Side-chain changes in a nanobody against a Uma2 family endonuclease

The target was a Uma2 family endonuclease from Chloroflexota.

Target sequence, possibly one domain of the protein: MEVIMAVPELTIAKTKTASRWYPPPQGEWTYEDYLHLPDDGLRYEVIGGNLYMSPAPRPKHQKILLKLIAVLYDFVYGQELGEIYHAPIDVILPEQAAPVQPDLLYIPHANLEIVGETNIEGTPDLIVEVLSPGNATHDQITKFQAYAQSGVKEYWIVDGEAGVIDVFVLRGRAYAPLGRFTADEIVASEVLPALQVKVSDICAA

Starting nanobody, numbered sequentially rather than by an antibody scheme: QLQLVESGGGLVQAGGSMRLSCAASRNIDYYFVGWHRQAPGKQRELVAKIFLKFTLYADSVKGRFTISRDNTKNTVYLQMNSLKVEDTAVYYCAATTISTLEEYWGQGTQVTVSS

Folding the sequences together gives this model.
């Protein structure tokens, strides 16, 4: 049995003058339902038919993400390898999630057909997630499994508080650890093998 | 070859608290480790699961139970608060490798909640 998160309280309209649409029960959410959500400044994801909600990211999360974007931008575009994108962005992983909102993702040239006008429909080769202190715990096991099942070749979990970057690589339909990197170590990557990312440059305050 | 040993079960009054421990024979960093329970005549069900800092809970225990781990002791804990008679079951520790999905199970520990 999958863990079912408590349904967050959704405020659709205080006066009940909203459209005919009403939020479905957990387990039944679709991308079409997701598109009815209000623009309330919160981040929403739908994984396995379950709606998840996250508050706005904190400054430390943004600082770590900015450093990661800068390093990957320079490397990926400098070597003409493909495209990178960062949240907010809808990524539809068929049968697994519609959508997820990865903090950062990389798509090589050979896979760019998944990039649409309004979203990405298909599997990025690399996803990077930066943990938030308040939300580190309740949807990440589901995401970990969904990314592997979708075929995401490489997944980074960045824990800025611990100063740790865990890298997982796809073997069949499950992840194997490539490594746990800390301090002055250089993060290993199979998808971007020449990339130079020192953990302390990313995670130091 | 991973061995899991549960402890901490017993009898407790409704509204009380209890902590279960699951000691692993080796490092558990790359396992999904969790607690399942089976009440008499019922199917075994997931209670809580932990991987790295990530946790999952069954709806029936959210807000009352907390799973945690101590990597220096290779031990996973289940803190059970506000216990109800419905929580009476044999609680099993289980671990699944993230890469091969091979499962390992403890022998179980009885938790009995009296009214």
């Amino acid at each position: 049995m999958e863990v079912i998160m408590a349904v967050p309280e959704l405020t659709i309209a205080k006066t009940k003058t909203a459209s005919r649409w009403y939020p479905p029960p957990q387990g039944e959410w679709t991308y079409e339902d997701y598109l009815h959500l209000p623009d309330d400044g919160l981040r929403y994801e739908v994984i396995g038919g379950n709606l998840y909600m996250s508050p706005a990211p904190r400054p430390k999360h943004q600082k770590i993400l900015l450093k990661l974007i800068a390093v990957l931008y320079d490397f990926v575009y400098g070597q003409e390898l493909g495209e990178i994108y960062h949240a907010p962005i809808d990524v539809i992983l068929p049968e697994q999630a519609a959508p997820v909102q990865p903090d950062l993702l990389y798509i090589p040239h050979a896979n760019l057909e998944i990039v649409g006008e309004t979203n990405i429909e298909g599997t990025p080769d690399l996803i990077v997630e930066v943990l938030s202190p308040g939300n580190a715990t309740h949807d990440q096991i589901t995401k970990f499994q969904a990314y592997a099942q979708s075929g995401v070749k490489e997944y980074w979990i960045v824990d800025g508080e611990a100063g740790v970057i865990d890298v997982f690589v796809l073997r069949g339909r499950a992840y194997a650890p490539l490594g746990r990197f800390t301090a002055d170590e250089i993060v290993a990557s199979e998808v971007l093998p020449a990339l130079q990312v020192k953990v302390s440059d990313i995670c130091a305050a | 070859q991973l061995q899991l040993v549960e402890s901490g079960g017993g009898l407790v009054q409704a509204g009380g608290s209890m902590r279960l421990s699951c000691a692993a024979s080796r490092n558990i960093d790359y396992y999904f480790v969790g607690w399942h329970r089976q009440a008499p005549g019922k199917q075994r069900e997931l209670v809580a699961k932990i991987f790295l800092k990530f946790t999952l809970y069954a709806d029936s225990v959210k807000g009352r139970f907390t799973i945690s781990r101590d990597n220096t002791k290779n031990t996973v804990y289940l803190q059970m608060n506000s216990l109800k008679v419905e929580d009476t079951a044999v609680y099993y520790c289980a671990a699944t490798t993230i890469s091969t999905l091979e499962e390992y199970w403890g022998q179980g520990t009885q938790v009995t909640v009296s009214s």

All structures and outcomes here were predicted rather than measured, and real binding may differ.

Mutant 1. Phe32→Arg, in the nanobody's CDR1, was predicted to hurt binding severely. Phe32 had rested against Ile141, Phe144 and Gln145 on a target helix, whereas the mutant could not be placed reliably on the target. This largely nonpolar patch probably offered little to compensate for burying a charge.

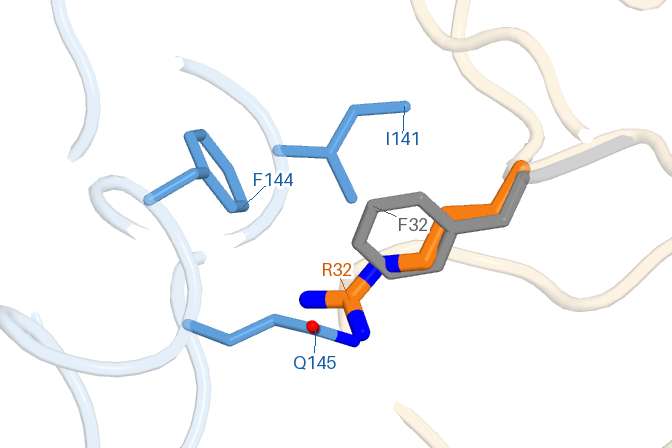
Phe32→Arg laid onto the earlier design's pose, with the old side chain in gray, the new one in orange, and target Ile141, Phe144 and Gln145 in blue. In every panel, a dashed line is a polar contact in that particular model; the text goes by what most predictions agree on, which may be fewer bonds.

Mutant 2. Relative to the running best, still the starting design, Leu52→Arg in CDR2 was expected to bind far worse. Leucine had lain against Phe168 on a target strand, and with arginine no dependable complex emerged. A long, charged side chain may have fitted poorly beside that ring.

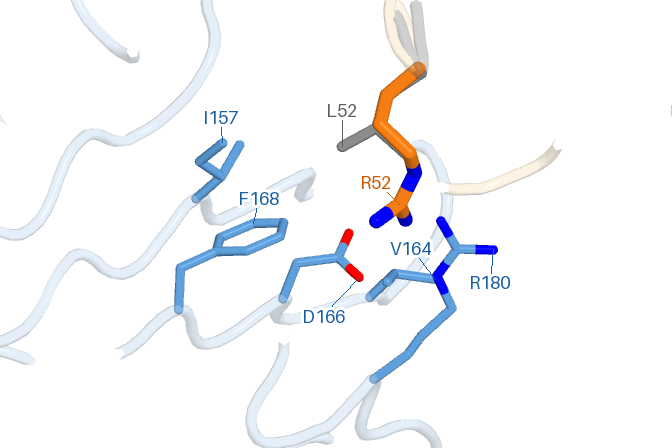
Leu52→Arg laid onto the earlier pose, near target Ile157, Val164, Asp166, Phe168 and Arg180.

Mutant 3. With Lys53→Arg in CDR2, predicted binding suffered. Lysine had packed against target Asp159 and formed a salt bridge with it, but the mutant's placement was uncertain. Since both residues are positive, the site probably cared about shape too, favoring lysine's compact tip over arginine's broad, flat one.

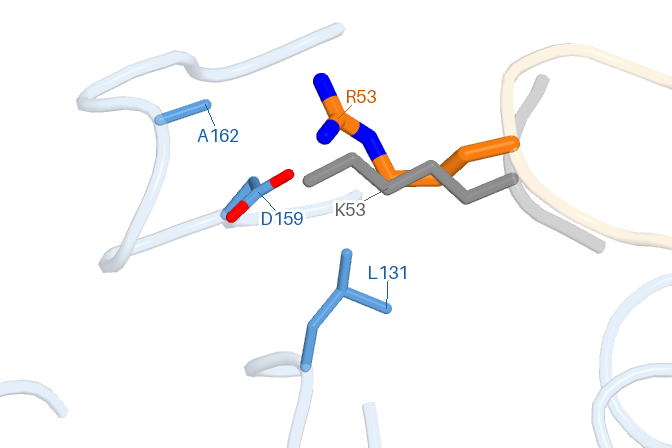
Lys53→Arg with target Leu131, Asp159 and Ala162.

Mutant 4. The Ile50→Phe mutant, altered in CDR2, had much weaker modelled binding than the running best. Ile50 had only grazed target Ile141, yet the mutant had no convincing bound arrangement. So small a contact did not explain the result, though the larger ring may have disturbed the loop.

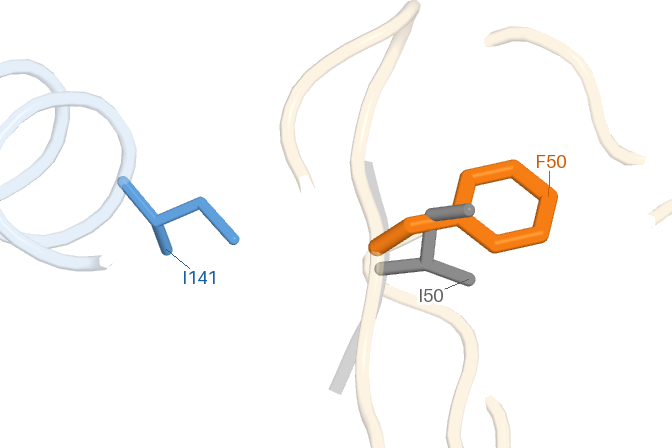
Ile50→Phe with target Ile141.

Mutant 5. Tyr30→Ala in CDR1 appeared in the prediction to hurt binding badly. Tyrosine had covered Phe168 and Pro177 on the target's strands, and without it the nanobody found no clear position. Alanine's methyl group was presumably too small to span those two rings.

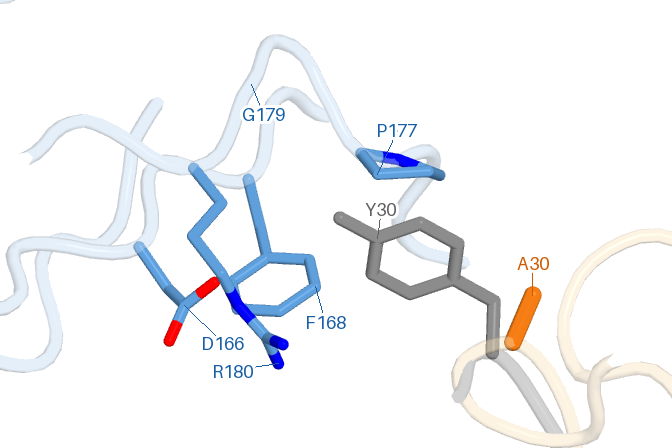
Tyr30→Ala laid onto the earlier pose, with target residues including Phe168, Pro177 and Arg180.

Mutant 6. Compared with the running best, Phe54→Ile in CDR2 was predicted to bind worse. Phe54 had nestled among target Leu131, Ala136, Gln140, Ile141 and Ile157, while the mutant's contacts could not be assigned with confidence. Isoleucine is also hydrophobic, so this pocket probably needed the reach or flatness of the ring.

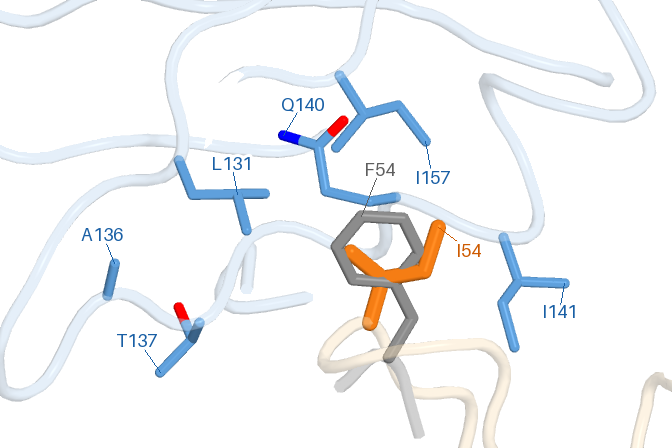
Phe54→Ile among target Leu131, Ala136, Thr137, Gln140, Ile141 and Ile157.

Mutant 7. In the case of Phe32→Ser in CDR1, computed binding suffered greatly. The ring's packing against target Ile141, Phe144 and Gln145 gave way to a poorly defined complex. Serine is small and polar, and it likely left that face of the helix uncovered.

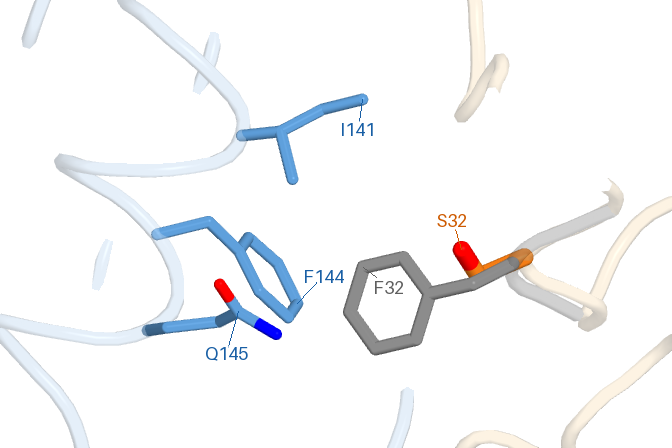
Phe32→Ser laid onto the earlier pose, beside target Ile141, Phe144 and Gln145.

Mutant 8. For the Leu56→Glu mutant, changed in CDR2, predicted binding was stronger than that of the running best. Leucine had merely brushed target Ile141. Glutamate packed against that residue and made hydrogen bonds to the backbone of Ile141 and Thr142, as well as to the Thr142 side chain. Backbone NH groups near the start of a helix often lack partners, which may be why a carboxylate suited this spot. The mutation was carried forward.

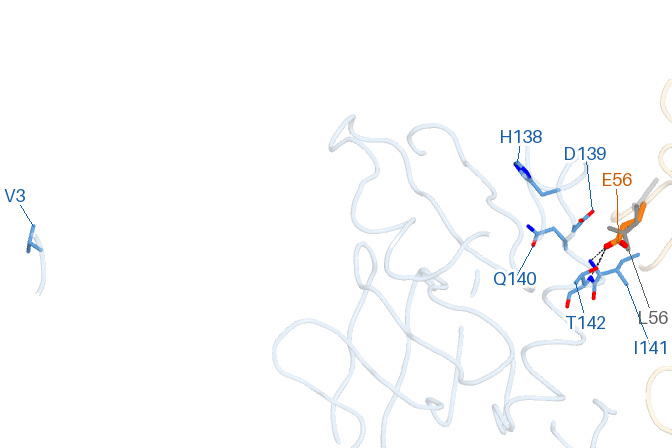
Leu56→Glu with target residues including His138, Asp139, Gln140, Ile141 and Thr142.

Mutant 9. Asp29→Glu in CDR1 was predicted to help binding. Both the old and the new side chain formed a salt bridge with target Arg180, so the contacts alone did not account for the gain. Glutamate's extra methylene may have let the charges meet with less strain. Glu29 joined Glu56 in the running best.

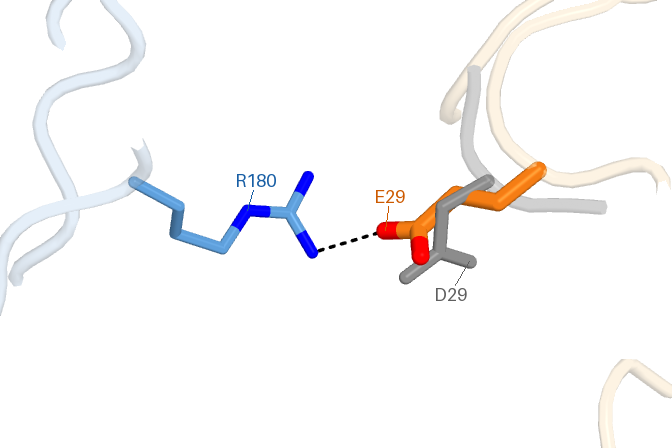
Asp29→Glu with target Arg180.

Mutant 10. Relative to the running best, Phe32→Leu in CDR1 was expected to bind far worse. Leucine still reached target Ile141 but no longer met Phe144 or Gln145. Elsewhere, the nanobody's Glu56 lost its packing against Ile141 and its hydrogen bonds to Thr142. Hydrophobicity alone thus seemed insufficient, and the full ring may have helped seat the neighboring loop against the helix.

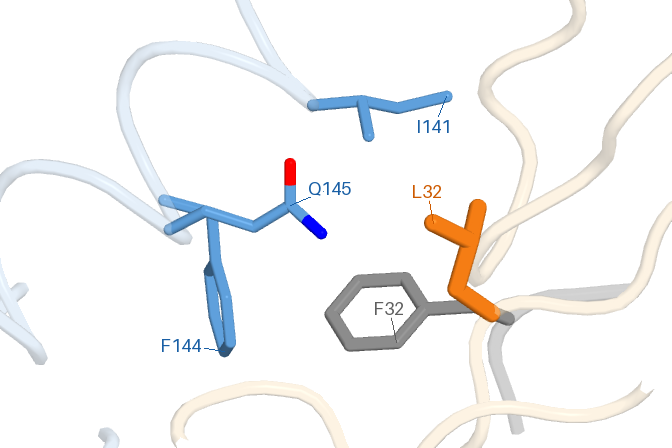
Phe32→Leu with target Ile141, Phe144 and Gln145.

Mutant 11. With Ile28→Thr in CDR1, modelled binding improved. Neither residue made a consistent contact with the target, although the nanobody's Phe54 regained the packing against target Ala136 seen in the starting design. Any effect was probably indirect, perhaps through the shape of CDR1, and the contacts did not establish its cause. Thr28 was kept alongside Glu29 and Glu56.

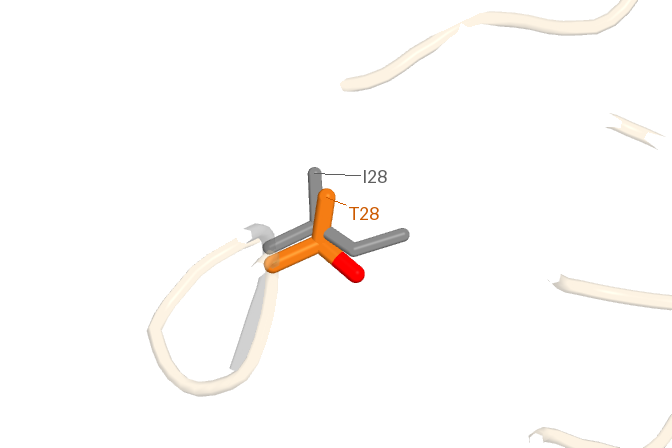
Ile28→Thr, with no target residue close enough to be drawn.

Mutant 12. The Tyr57→Lys mutant, altered in CDR2, was on par with the running best in predicted binding. Neither tyrosine nor lysine engaged the target steadily, which plausibly explained why exchanging a ring for a charge mattered so little. The running best retained Tyr57.

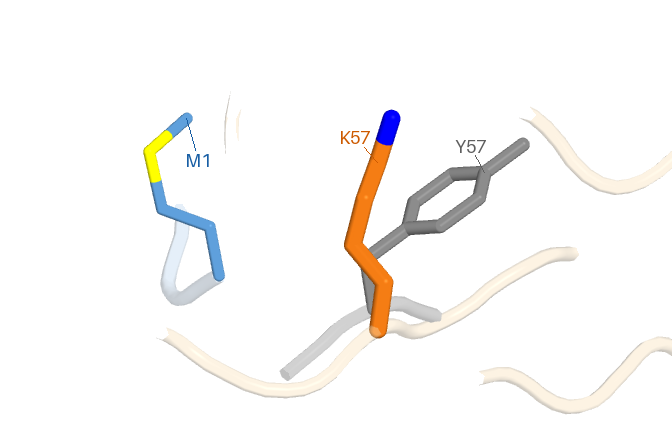
Tyr57→Lys with target Met1.

Mutant 13. Phe32→His in CDR1 was computed to do great harm to binding. Where phenylalanine had packed against target Ile141, Phe144 and Gln145, histidine yielded no trustworthy arrangement. Although aromatic, its ring is smaller and more polar, and was probably a poor match for this surface.

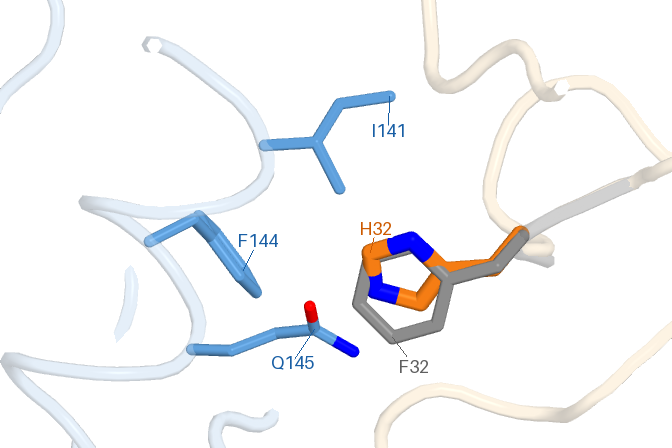
Phe32→His laid onto the earlier pose, beside target Ile141, Phe144 and Gln145.

Mutant 14. Set against the running best, Thr55→Ala in CDR2 was expected to bind about the same. Both residues only skimmed target Thr137, His138 and Ile141, suggesting that threonine's hydroxyl and methyl groups added little to the interface. The mutation was not kept.

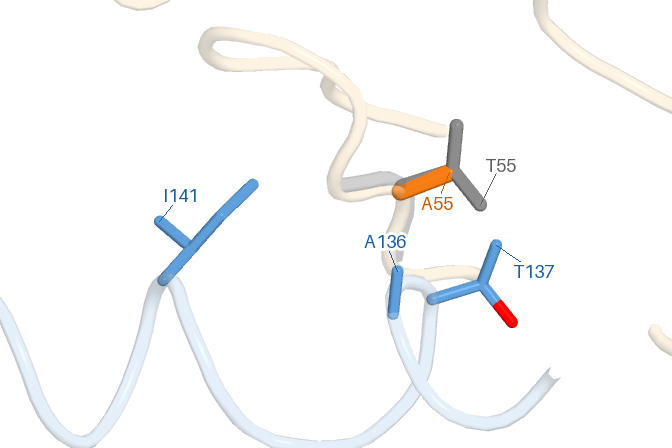
Thr55→Ala with target Ala136, Thr137 and Ile141.

Mutant 15. As for Phe51→Arg in CDR2, predicted binding fell sharply. Phe51 had bridged Ile141 and Phe144 on the target's helix and Phe168 on a strand, whereas the mutant could not be positioned with any certainty. Arginine likely brought an unpaired charge into the hydrophobic middle of the site.

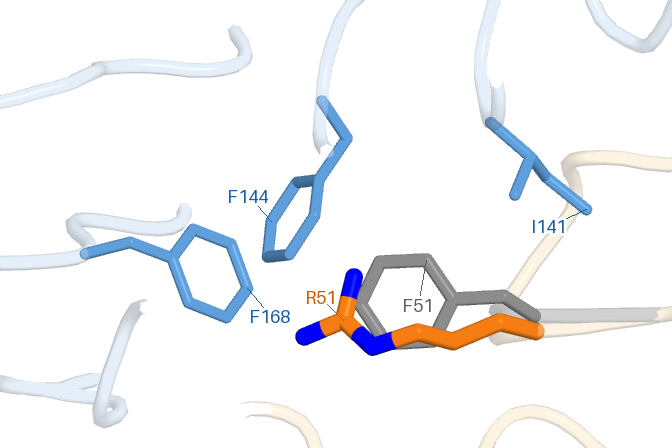
Phe51→Arg laid onto the earlier pose, among target Ile141, Phe144 and Phe168.

Mutant 16. For the Phe32→Asn mutant, changed in CDR1, computed binding was far weaker than that of the running best. No reliable contacts could be identified in place of those with target Ile141, Phe144 and Gln145. Like the other replacements here, the short polar amide presumably could not supply phenylalanine's broad nonpolar face.

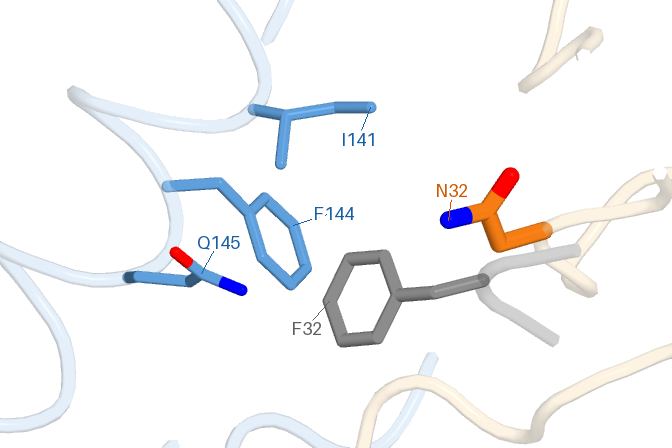
Phe32→Asn laid onto the earlier pose, beside target Ile141, Phe144 and Gln145.

Mutant 17. Phe51→Leu in CDR2 seemed to matter little for predicted binding. Leucine kept the contacts with target Ile141 and Phe144 and gave up the one with Phe168. Taken with the arginine mutant, this suggested that position 51 needed a hydrophobic side chain but not necessarily a ring. The running best retained Phe51.

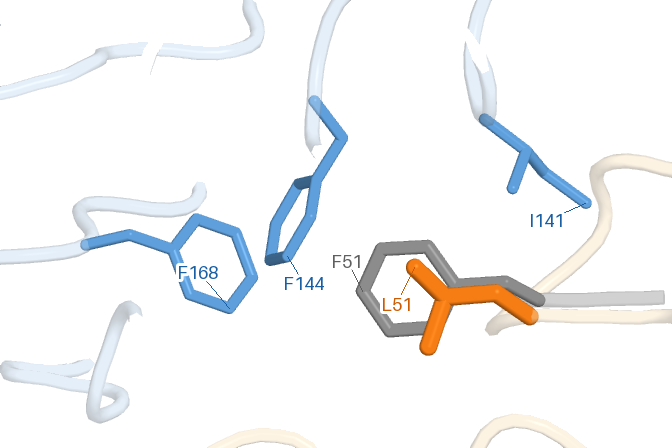
Phe51→Leu with target Ile141, Phe144 and Phe168.

The best design overall combined Ile28→Thr, Asp29→Glu and Leu56→Glu. It ranked far above the starting design in predicted binding, and its interface was modelled with moderate confidence.

Final nanobody: QLQLVESGGGLVQAGGSMRLSCAASRNTEYYFVGWHRQAPGKQRELVAKIFLKFTEYADSVKGRFTISRDNTKNTVYLQMNSLKVEDTAVYYCAATTISTLEEYWGQGTQVTVSS

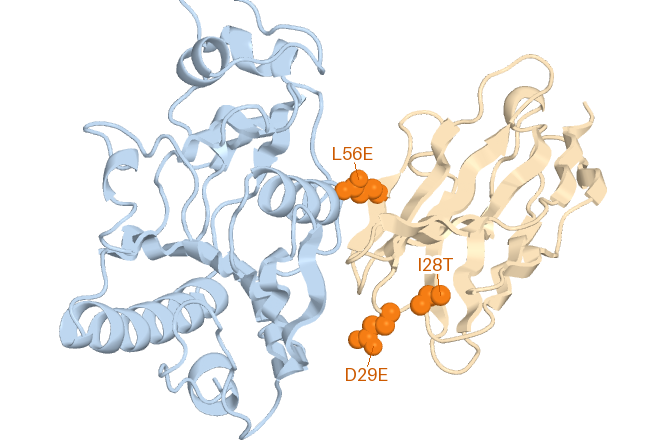
The whole final complex, with the target in pale blue, the nanobody in pale orange, and the side chains that differ from the start as orange spheres.

Against this target, the predictions favored a binder that covered target Ile141, Phe144, Phe168 and their surroundings with large nonpolar side chains. On the nanobody, that meant phenylalanine at 32, where every replacement tried fared far worse, phenylalanine over isoleucine at 54, tyrosine over alanine at 30, and either phenylalanine or leucine at 51. In the final model, nanobody Lys49 also met the helix, Ile98 lay against target Phe144 and Phe168, and Ser99 and Leu101 ran along the target strand from Ala174 to Ala176, but these positions were never varied.

Around that core, the predictions favored polar side chains matched to their partners: glutamate at 56 for hydrogen bonds to target Thr142, glutamate at 29 for target Arg180, and lysine at 53 for target Asp159. Threonine was preferred at 28 despite having no steady contact, while 55 and 57 each tolerated the one change tried. The changes to avoid, by these predictions, were arginine at 32, 51, 52 or 53, a bulky ring at 50, and smaller side chains at 30, 32 or 54.